# Nanobody mutations against a bacterial four helix bundle protein

The target, a four helix bundle protein from bacteria: MERRIELGTRNKEQRTDNGSRRKGDDIAERLLDAVEGAGQMLPGLRLEDASKHVAKQLWRATTGGGANYEEARGAESRADFVHKIRVATKELREAHYWLRVVQRSTWLEPGATDRLVDETDQLVAILVASATTAKSSTSS

The starting nanobody, numbered sequentially along its chain: QVQLVESGGGLVQVGGSLRLSCVVSGSGFASNIIGWYRQAPGKRREMVADINRSGREYYAGSVKGRFTISRDNAKKTSYLQMNNVKPEDTGVYYCRLYIGEGYWGQGTQVTVSS

Predicted complex (target, then binder):
Amino acid sequence: MERRIELGTRNKEQRTDNGSRRKGDDIAERLLDAVEGAGQMLPGLRLEDASKHVAKQLWRATTGGGANYEEARGAESRADFVHKIRVATKELREAHYWLRVVQRSTWLEPGATDRLVDETDQLVAILVASATTAKSSTSS
Amino acid sequence: QVQLVESGGGLVQVGGSLRLSCVVSGSGFASNIIGWYRQAPGKRREMVADINRSGREYYAGSVKGRFTISRDNAKKTSYLQMNNVKPEDTGVYYCRLYIGEGYWGQGTQVTVSS
Repeated sequence: MERRIELGTRNKEQRTDNGSRRKGDDIAERLLDAVEGAGQMLPGLRLEDASKHVAKQLWRATTGGGANYEEARGAESRADFVHKIRVATKELREAHYWLRVVQRSTWLEPGATDRLVDETDQLVAILVASATTAKSSTSS
Repeated sequence: QVQLVESGGGLVQVGGSLRLSCVVSGSGFASNIIGWYRQAPGKRREMVADINRSGREYYAGSVKGRFTISRDNAKKTSYLQMNNVKPEDTGVYYCRLYIGEGYWGQGTQVTVSS
């Protein structure tokens, strides 16, 4: 009888006794926090045509990164997981870029985007590592 | 209307500690990010720390490990605990509630002396 292998699990996570921990819960929560932070910036970016464009792109990329990560968590195979993680990564790299555009502008107060610039950079690195680990996994 | 009032500033010696408070009146405290910024003489106002509605904290690299932000939604108050202060921490400290373009307090002066 074939054994089902959970994607991305080297060791099965303990859900009990450690609170509500599930594989990827911490990263999913950080992505929701990033979406929240991007959303809080949007009203301050709606005053000029250039900042409106950036706001639209930032929102799309940030929400897309989070949504694609959630889809990766439900992937049907290792290859499907890697593909969906790469899509999420691409979106977060774009979000990171747009945040840096805002950071160099005078549209918001200095430092207003620094948290999300740092966080999206970290999330990109985490997702890249996840995809790399999944690609190099042996059959289990 | 939303109003923010900072307090707790003052003179503190290098290596010392100080706790700032930001009391928010009006609506929206519990649902929004609240942050602390500072402005040194001749410099732009810069972010120091923020904390979202669920309590997740973020710190500027220059203060990480030394400062702690917290919030008390029942009191509509944010705290900034400043430990191991350095001369570069001198400045006017402002809290900000992230609603729309943002609401700011009037600021409280922190002066770090050697």

Nothing was measured in a lab, so every structure and effect described here is a computed prediction.

## The CDR1 and CDR2 loops

The first candidate was S31H+N32Q+S54H+Y58R. In CDR1, Ser31 grazed the target's Gln40 and Asn32 hydrogen-bonded to it. In CDR2, Ser54 brushed the target's Asp33, while Tyr58 packed against Asp114 and Arg115 and hydrogen-bonded to Asp118. Placed in the starting design, these mutations shifted predicted binding unfavorably, and no reliable pose emerged. An arginine at 58 might have repelled Arg115, but no single mutation could be blamed.

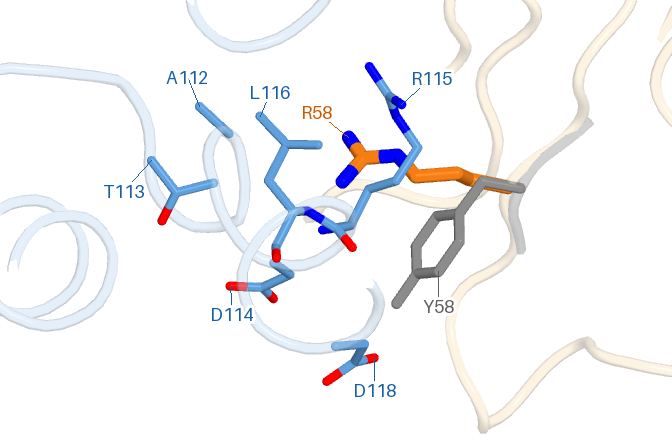
Y58R laid onto the earlier pose near Asp114, Arg115 and Asp118, with the old side chain gray, the new one orange and target residues blue. Throughout, dashed lines are the polar contacts of just the one model drawn; the discussion ignores those that don't recur across predictions.

D50E lengthened a CDR2 aspartate that rested against the target's Arg115 and formed a salt bridge with it. It rendered the binder less potent in the prediction, with no dependable placement. Since the charge was preserved, the site probably required aspartate's shorter reach.

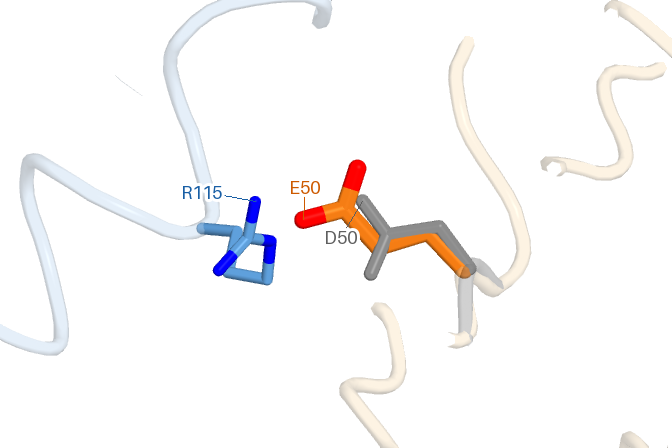
D50E laid onto the earlier pose beside the target's Arg115.

S31R+R53H+S54G+Y58K replaced the two lightly touching serines, Tyr58, and CDR2's Arg53, which formed a salt bridge with the target's Glu36. Predicted binding afterward was reduced, and the pose was uncertain. Mostly neutral histidine would be a poor partner for Glu36, and lysine lacks tyrosine's flat packing surface, so either could have contributed.

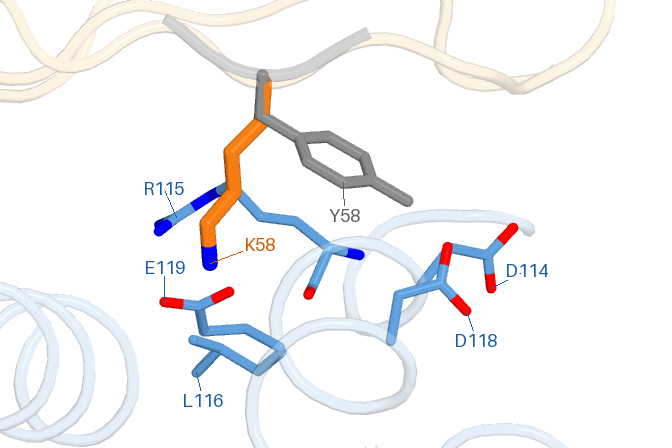
Y58K laid onto the earlier pose near the target's Asp114, Arg115 and Asp118.

I33T altered a CDR1 isoleucine that packed against the target's Gln40. This variant showed a large gain in predicted affinity and became the working design. Thr33 hydrogen-bonded to Gln40, and the pose shifted: the binder's Tyr98 now leaned on Gln40, and framework Arg44 hydrogen-bonded to the backbone of the target's Leu108. The binder's Asn32 lost its hydrogen bond, and Asp50 its packing on Arg115. The reseating around Gln40 may have mattered more than threonine's hydroxyl itself.

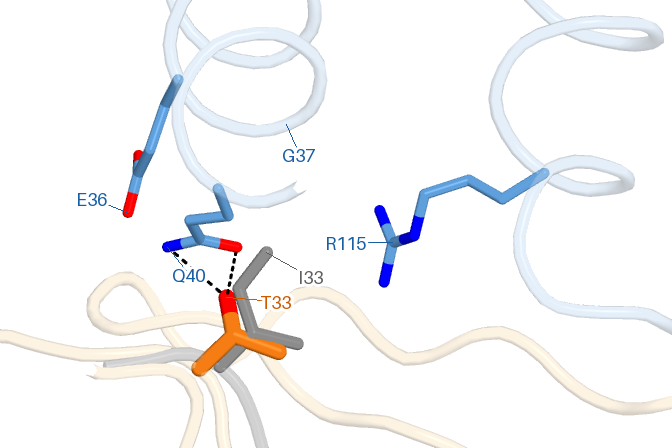
I33T among the target's Glu36, Gly37, Gln40 and Arg115.

## CDR3 and the neighboring loops

Y98H exchanged the CDR3 tyrosine lying against the target's Gln40. Modelled binding was far worse than that of the working design, and no trustworthy pose was found. Histidine's smaller, more polar ring probably covered too little of the target.

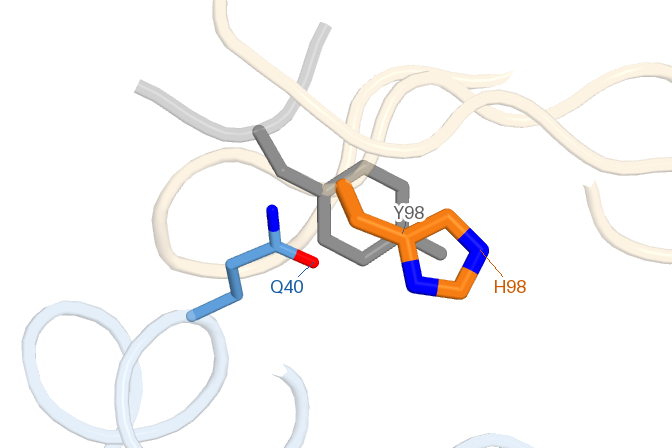
Y98H beside the target's Gln40.

S54G+Y58M+R96F+G100R spanned two loops. Ser54 had no steady contact, while Tyr58 packed on the target's Asp114 and Arg115 and hydrogen-bonded to Asp118 and the Asp114 backbone. In CDR3, Arg96 skimmed the target's Glu109, and Gly100 skimmed Gln40 and Pro43. The variant's expected affinity was much lower, with its position unresolved. Methionine could not reproduce tyrosine's hydrogen bonding, although the other mutations may also have hurt.

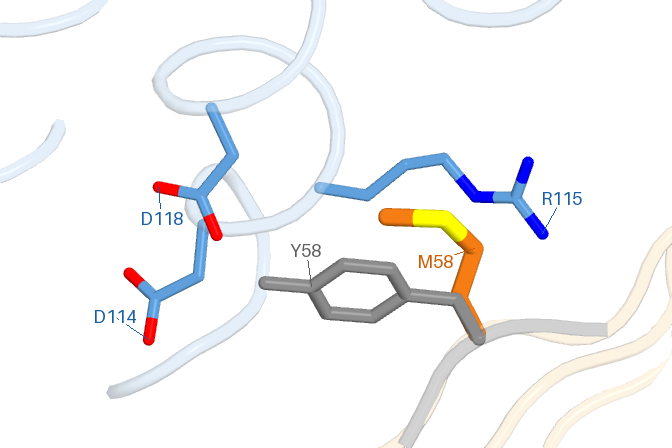
Y58M laid onto the earlier pose near the target's Asp114, Arg115 and Asp118.

Y98W revisited the tyrosine on the target's Gln40. It shifted predicted binding very favorably and joined Thr33 in the working design. Trp98 packed against Gln40, Met41 and Ala112, suggesting that its broad double ring covered a partly hydrophobic patch beyond tyrosine's reach. The binder's Arg96 also gained a salt bridge with Glu109, and the Asp50 backbone a hydrogen bond to Arg115, though Arg56 now sat near that same positive residue.

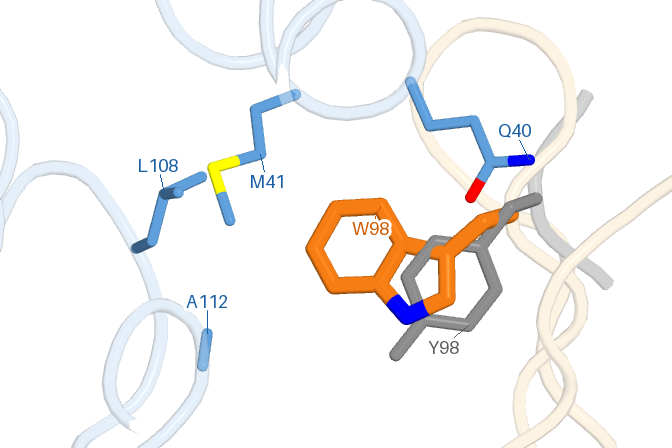
Y98W among the target's Gln40, Met41, Leu108 and Ala112.

S31I+D50H+R53P+E101P touched all three loops. Ser31 grazed the target's Glu36 and Gln40, Asp50 and Arg53 formed salt bridges with Arg115 and Glu36 respectively, and Glu101 rested on Pro43. The set rendered the binder far less potent in the model, leaving no credible pose. Removing both charge pairs was a plausible cause, as was stiffening the loops with prolines.

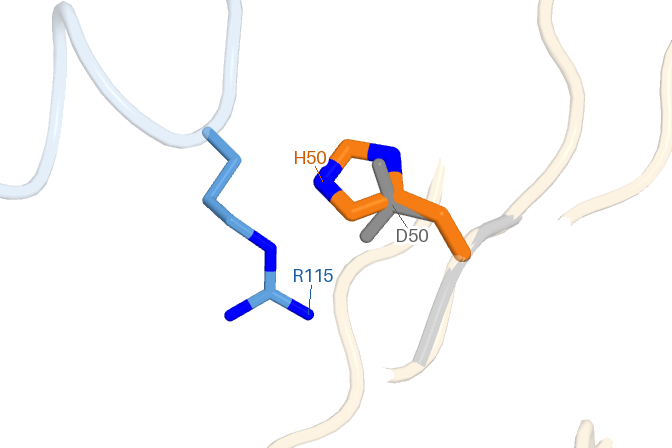
D50H laid onto the earlier pose beside the target's Arg115.

## Around the target's Gln40 and Arg115

In N32Y+T33L+R56Y+E57A, the outgoing Asn32 barely reached the target's Gln40, Thr33 hydrogen-bonded to it, and Glu57 brushed Arg115. Arg56 had a salt bridge with the target's Glu119 and a backbone hydrogen bond to Arg115, but lay close to the positive Arg30 and Arg115. Predicted binding improved, and all four mutations were carried forward.

Tyr32 packed on Gln40, and the backbones of Leu33 and Ser31 hydrogen-bonded to it, so a hydroxyl at 33 was evidently dispensable. Tyr56 kept the backbone bond to Arg115, Ala57 still only brushed that residue, and Ser54 lost a hydrogen bond to the target's Asp33. Added packing and relief of repulsion may have outweighed the lost interactions, but the credit belonged to the group.

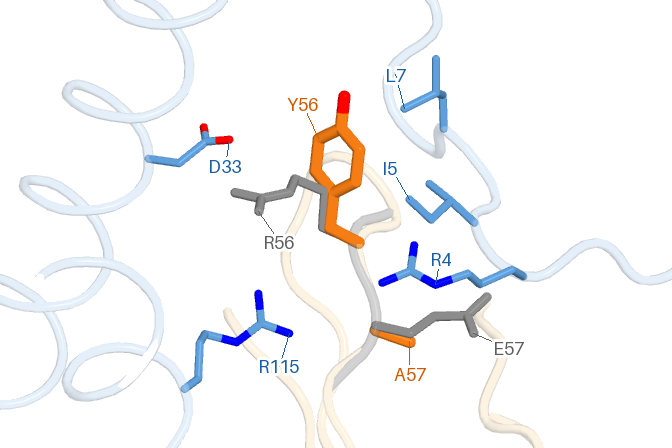
R56Y and E57A, with the old binder laid onto the new pose, near the target's Leu7, Asp33 and Arg115.

I51W enlarged a CDR2 residue that hardly touched the target's Arg115. The variant suffered a large loss in computed affinity and could not be placed reliably. Such a marginal contact did not explain this. Position 51 usually faces a nanobody's core, where tryptophan may have distorted the loop.

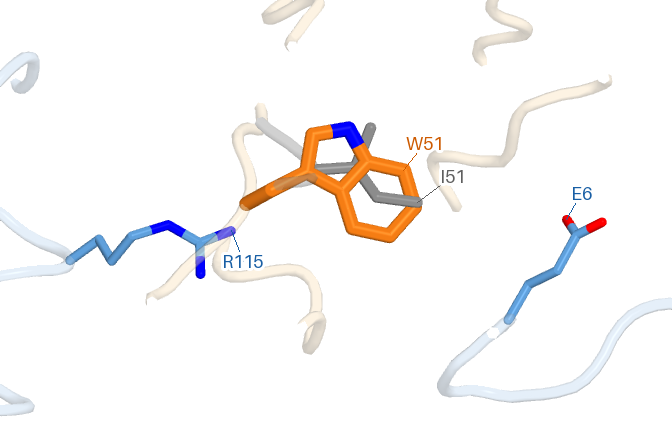
I51W laid onto the earlier pose near the target's Glu6 and Arg115.

S31P+D50E+G55S+Y58L altered Ser31, whose backbone bonded to the target's Gln40, Asp50, the partner of Arg115, and Gly55, which skimmed Leu7 and Gly8. It also replaced Tyr58, then packed along Asp114, Arg115 and Asp118 and hydrogen-bonded to the last. Predicted binding was far worse than the working design's, with no settled pose. D50E had already been unfavorable alone, and leucine offered neither a ring nor a hydroxyl, so several causes were possible.

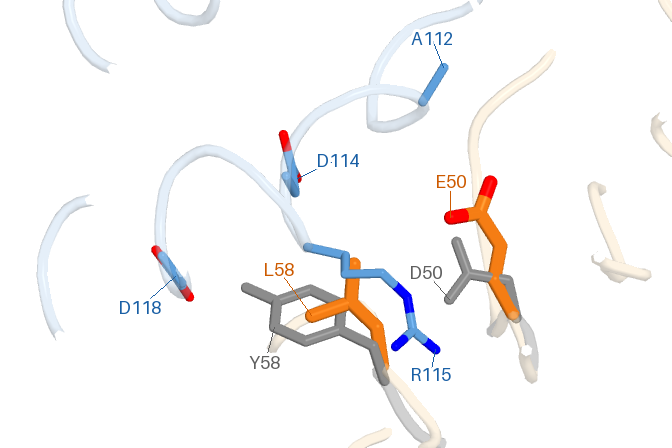
Y58L and D50E laid onto the earlier pose near the target's Asp114, Arg115 and Asp118.

W98I replaced the tryptophan that by then lay against the target's Gln40, Met41, Leu108 and Ala112. Expected affinity was much lower, and the model gave no convincing arrangement. Hydrophobicity alone apparently did not suffice. With tryptophan ahead of tyrosine, and histidine and isoleucine both faring badly, the patch seemed to reward a large aromatic surface.

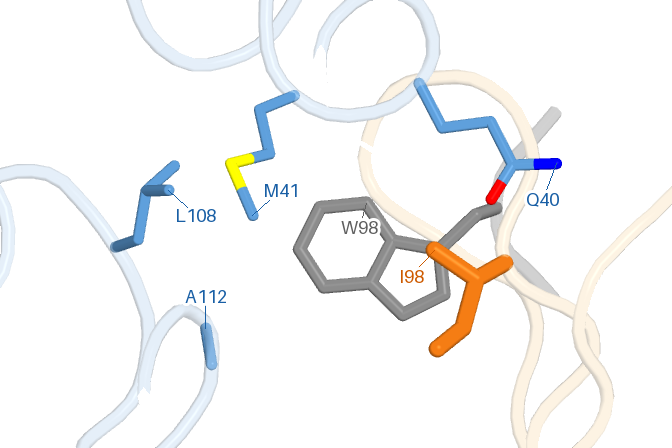
W98I among the target's Gln40, Met41, Leu108 and Ala112.

## The Glu109 loop and the helix beyond

R96H changed the CDR3 arginine that formed a salt bridge with the target's Glu109. It shifted predicted binding unfavorably. His96 made no steady contact, probably being too short and too rarely charged. The binder's framework Arg45 took over the pairing with Glu109, which may have softened the loss.

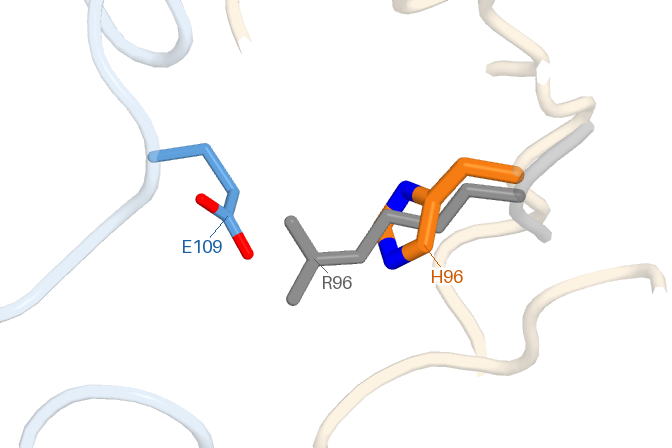
R96H near the target's Glu109.

D50P+R53Q+Y58S+R96Y removed the side chains paired with the target's Arg115, Glu36 and Glu109, plus the tyrosine bonded to Asp118. These mutations rendered the binder far less potent by prediction, and its placement became uncertain. Losing three salt bridges and a packing ring probably left too little to hold it, though their separate contributions were unknown.

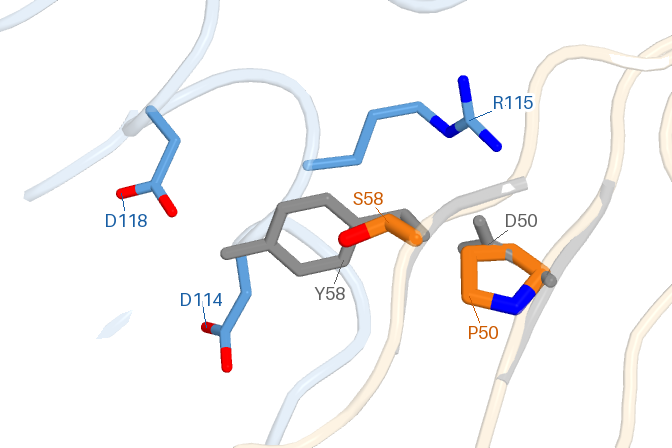
Y58S and D50P laid onto the earlier pose near the target's Asp114, Arg115 and Asp118.

A57L enlarged a CDR2 alanine that only grazed the target's Arg115. Predicted binding was sharply reduced, with no reliable pose. The contacts offered no explanation, and size alone was doubtful because earlier designs had accommodated glutamate there.

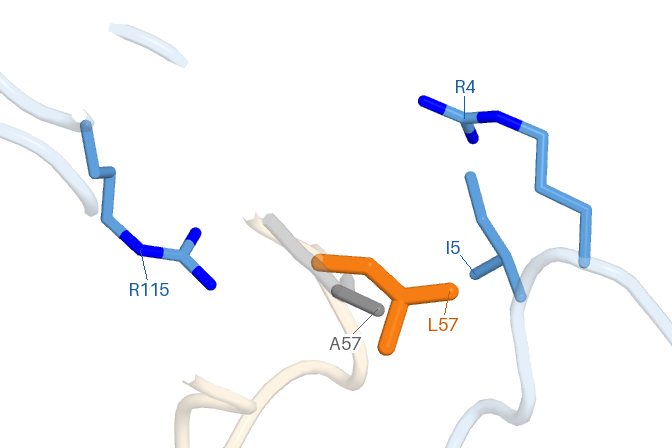
A57L laid onto the earlier pose near the target's Arg4, Ile5 and Arg115.

## What the target wants from a binder

The best design came from the ninth candidate and differed from the start by N32Y+I33L+R56Y+E57A+Y98W. It had a confidently modelled interface and far better predicted binding than the start.

Its sequence: QVQLVESGGGLVQVGGSLRLSCVVSGSGFASYLIGWYRQAPGKRREMVADINRSGYAYYAGSVKGRFTISRDNAKKTSYLQMNNVKPEDTGVYYCRLWIGEGYWGQGTQVTVSS

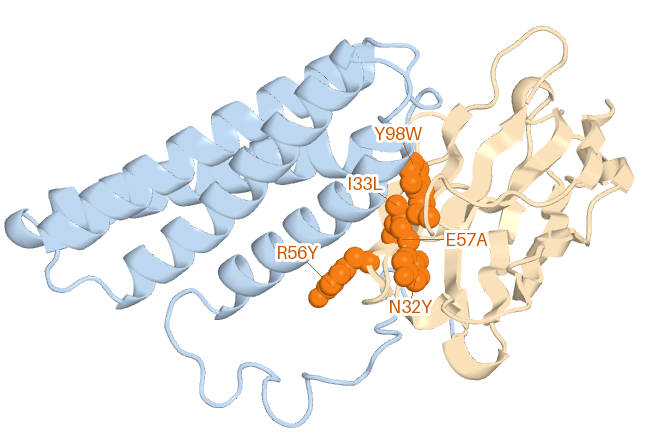
The whole final complex, with the target pale blue, the binder pale orange and side chains that differ from the start as orange spheres.

The predictions favored a large aromatic residue at binder position 98, with tryptophan covering the target's Gln40, Met41, Leu108 and Ala112. Gln40 also took packing from Tyr32 and backbone hydrogen bonds from positions 31 and 33. Threonine beat isoleucine at 33, while leucine there, Tyr32, Tyr56 and Ala57 were favored only as a group.

They also favored complementary charges of the right length: the binder's Asp50 for Arg115 and Arg96 for Glu109. Arg53 paired with Glu36, and Tyr58 lay along Asp114, Arg115 and Asp118. Every candidate replacing either fared worse, though always alongside other mutations. Framework Tyr37, Arg44, Met47 and Trp104 held the target's loop from Thr106 to Gly111.

The predictions argued against smaller or nonaromatic side chains at 98, glutamate at 50, histidine at 96 and removing several salt bridges at once. They also disfavored tryptophan at 51 and leucine at 57, positions that scarcely touched the target yet were not free to vary.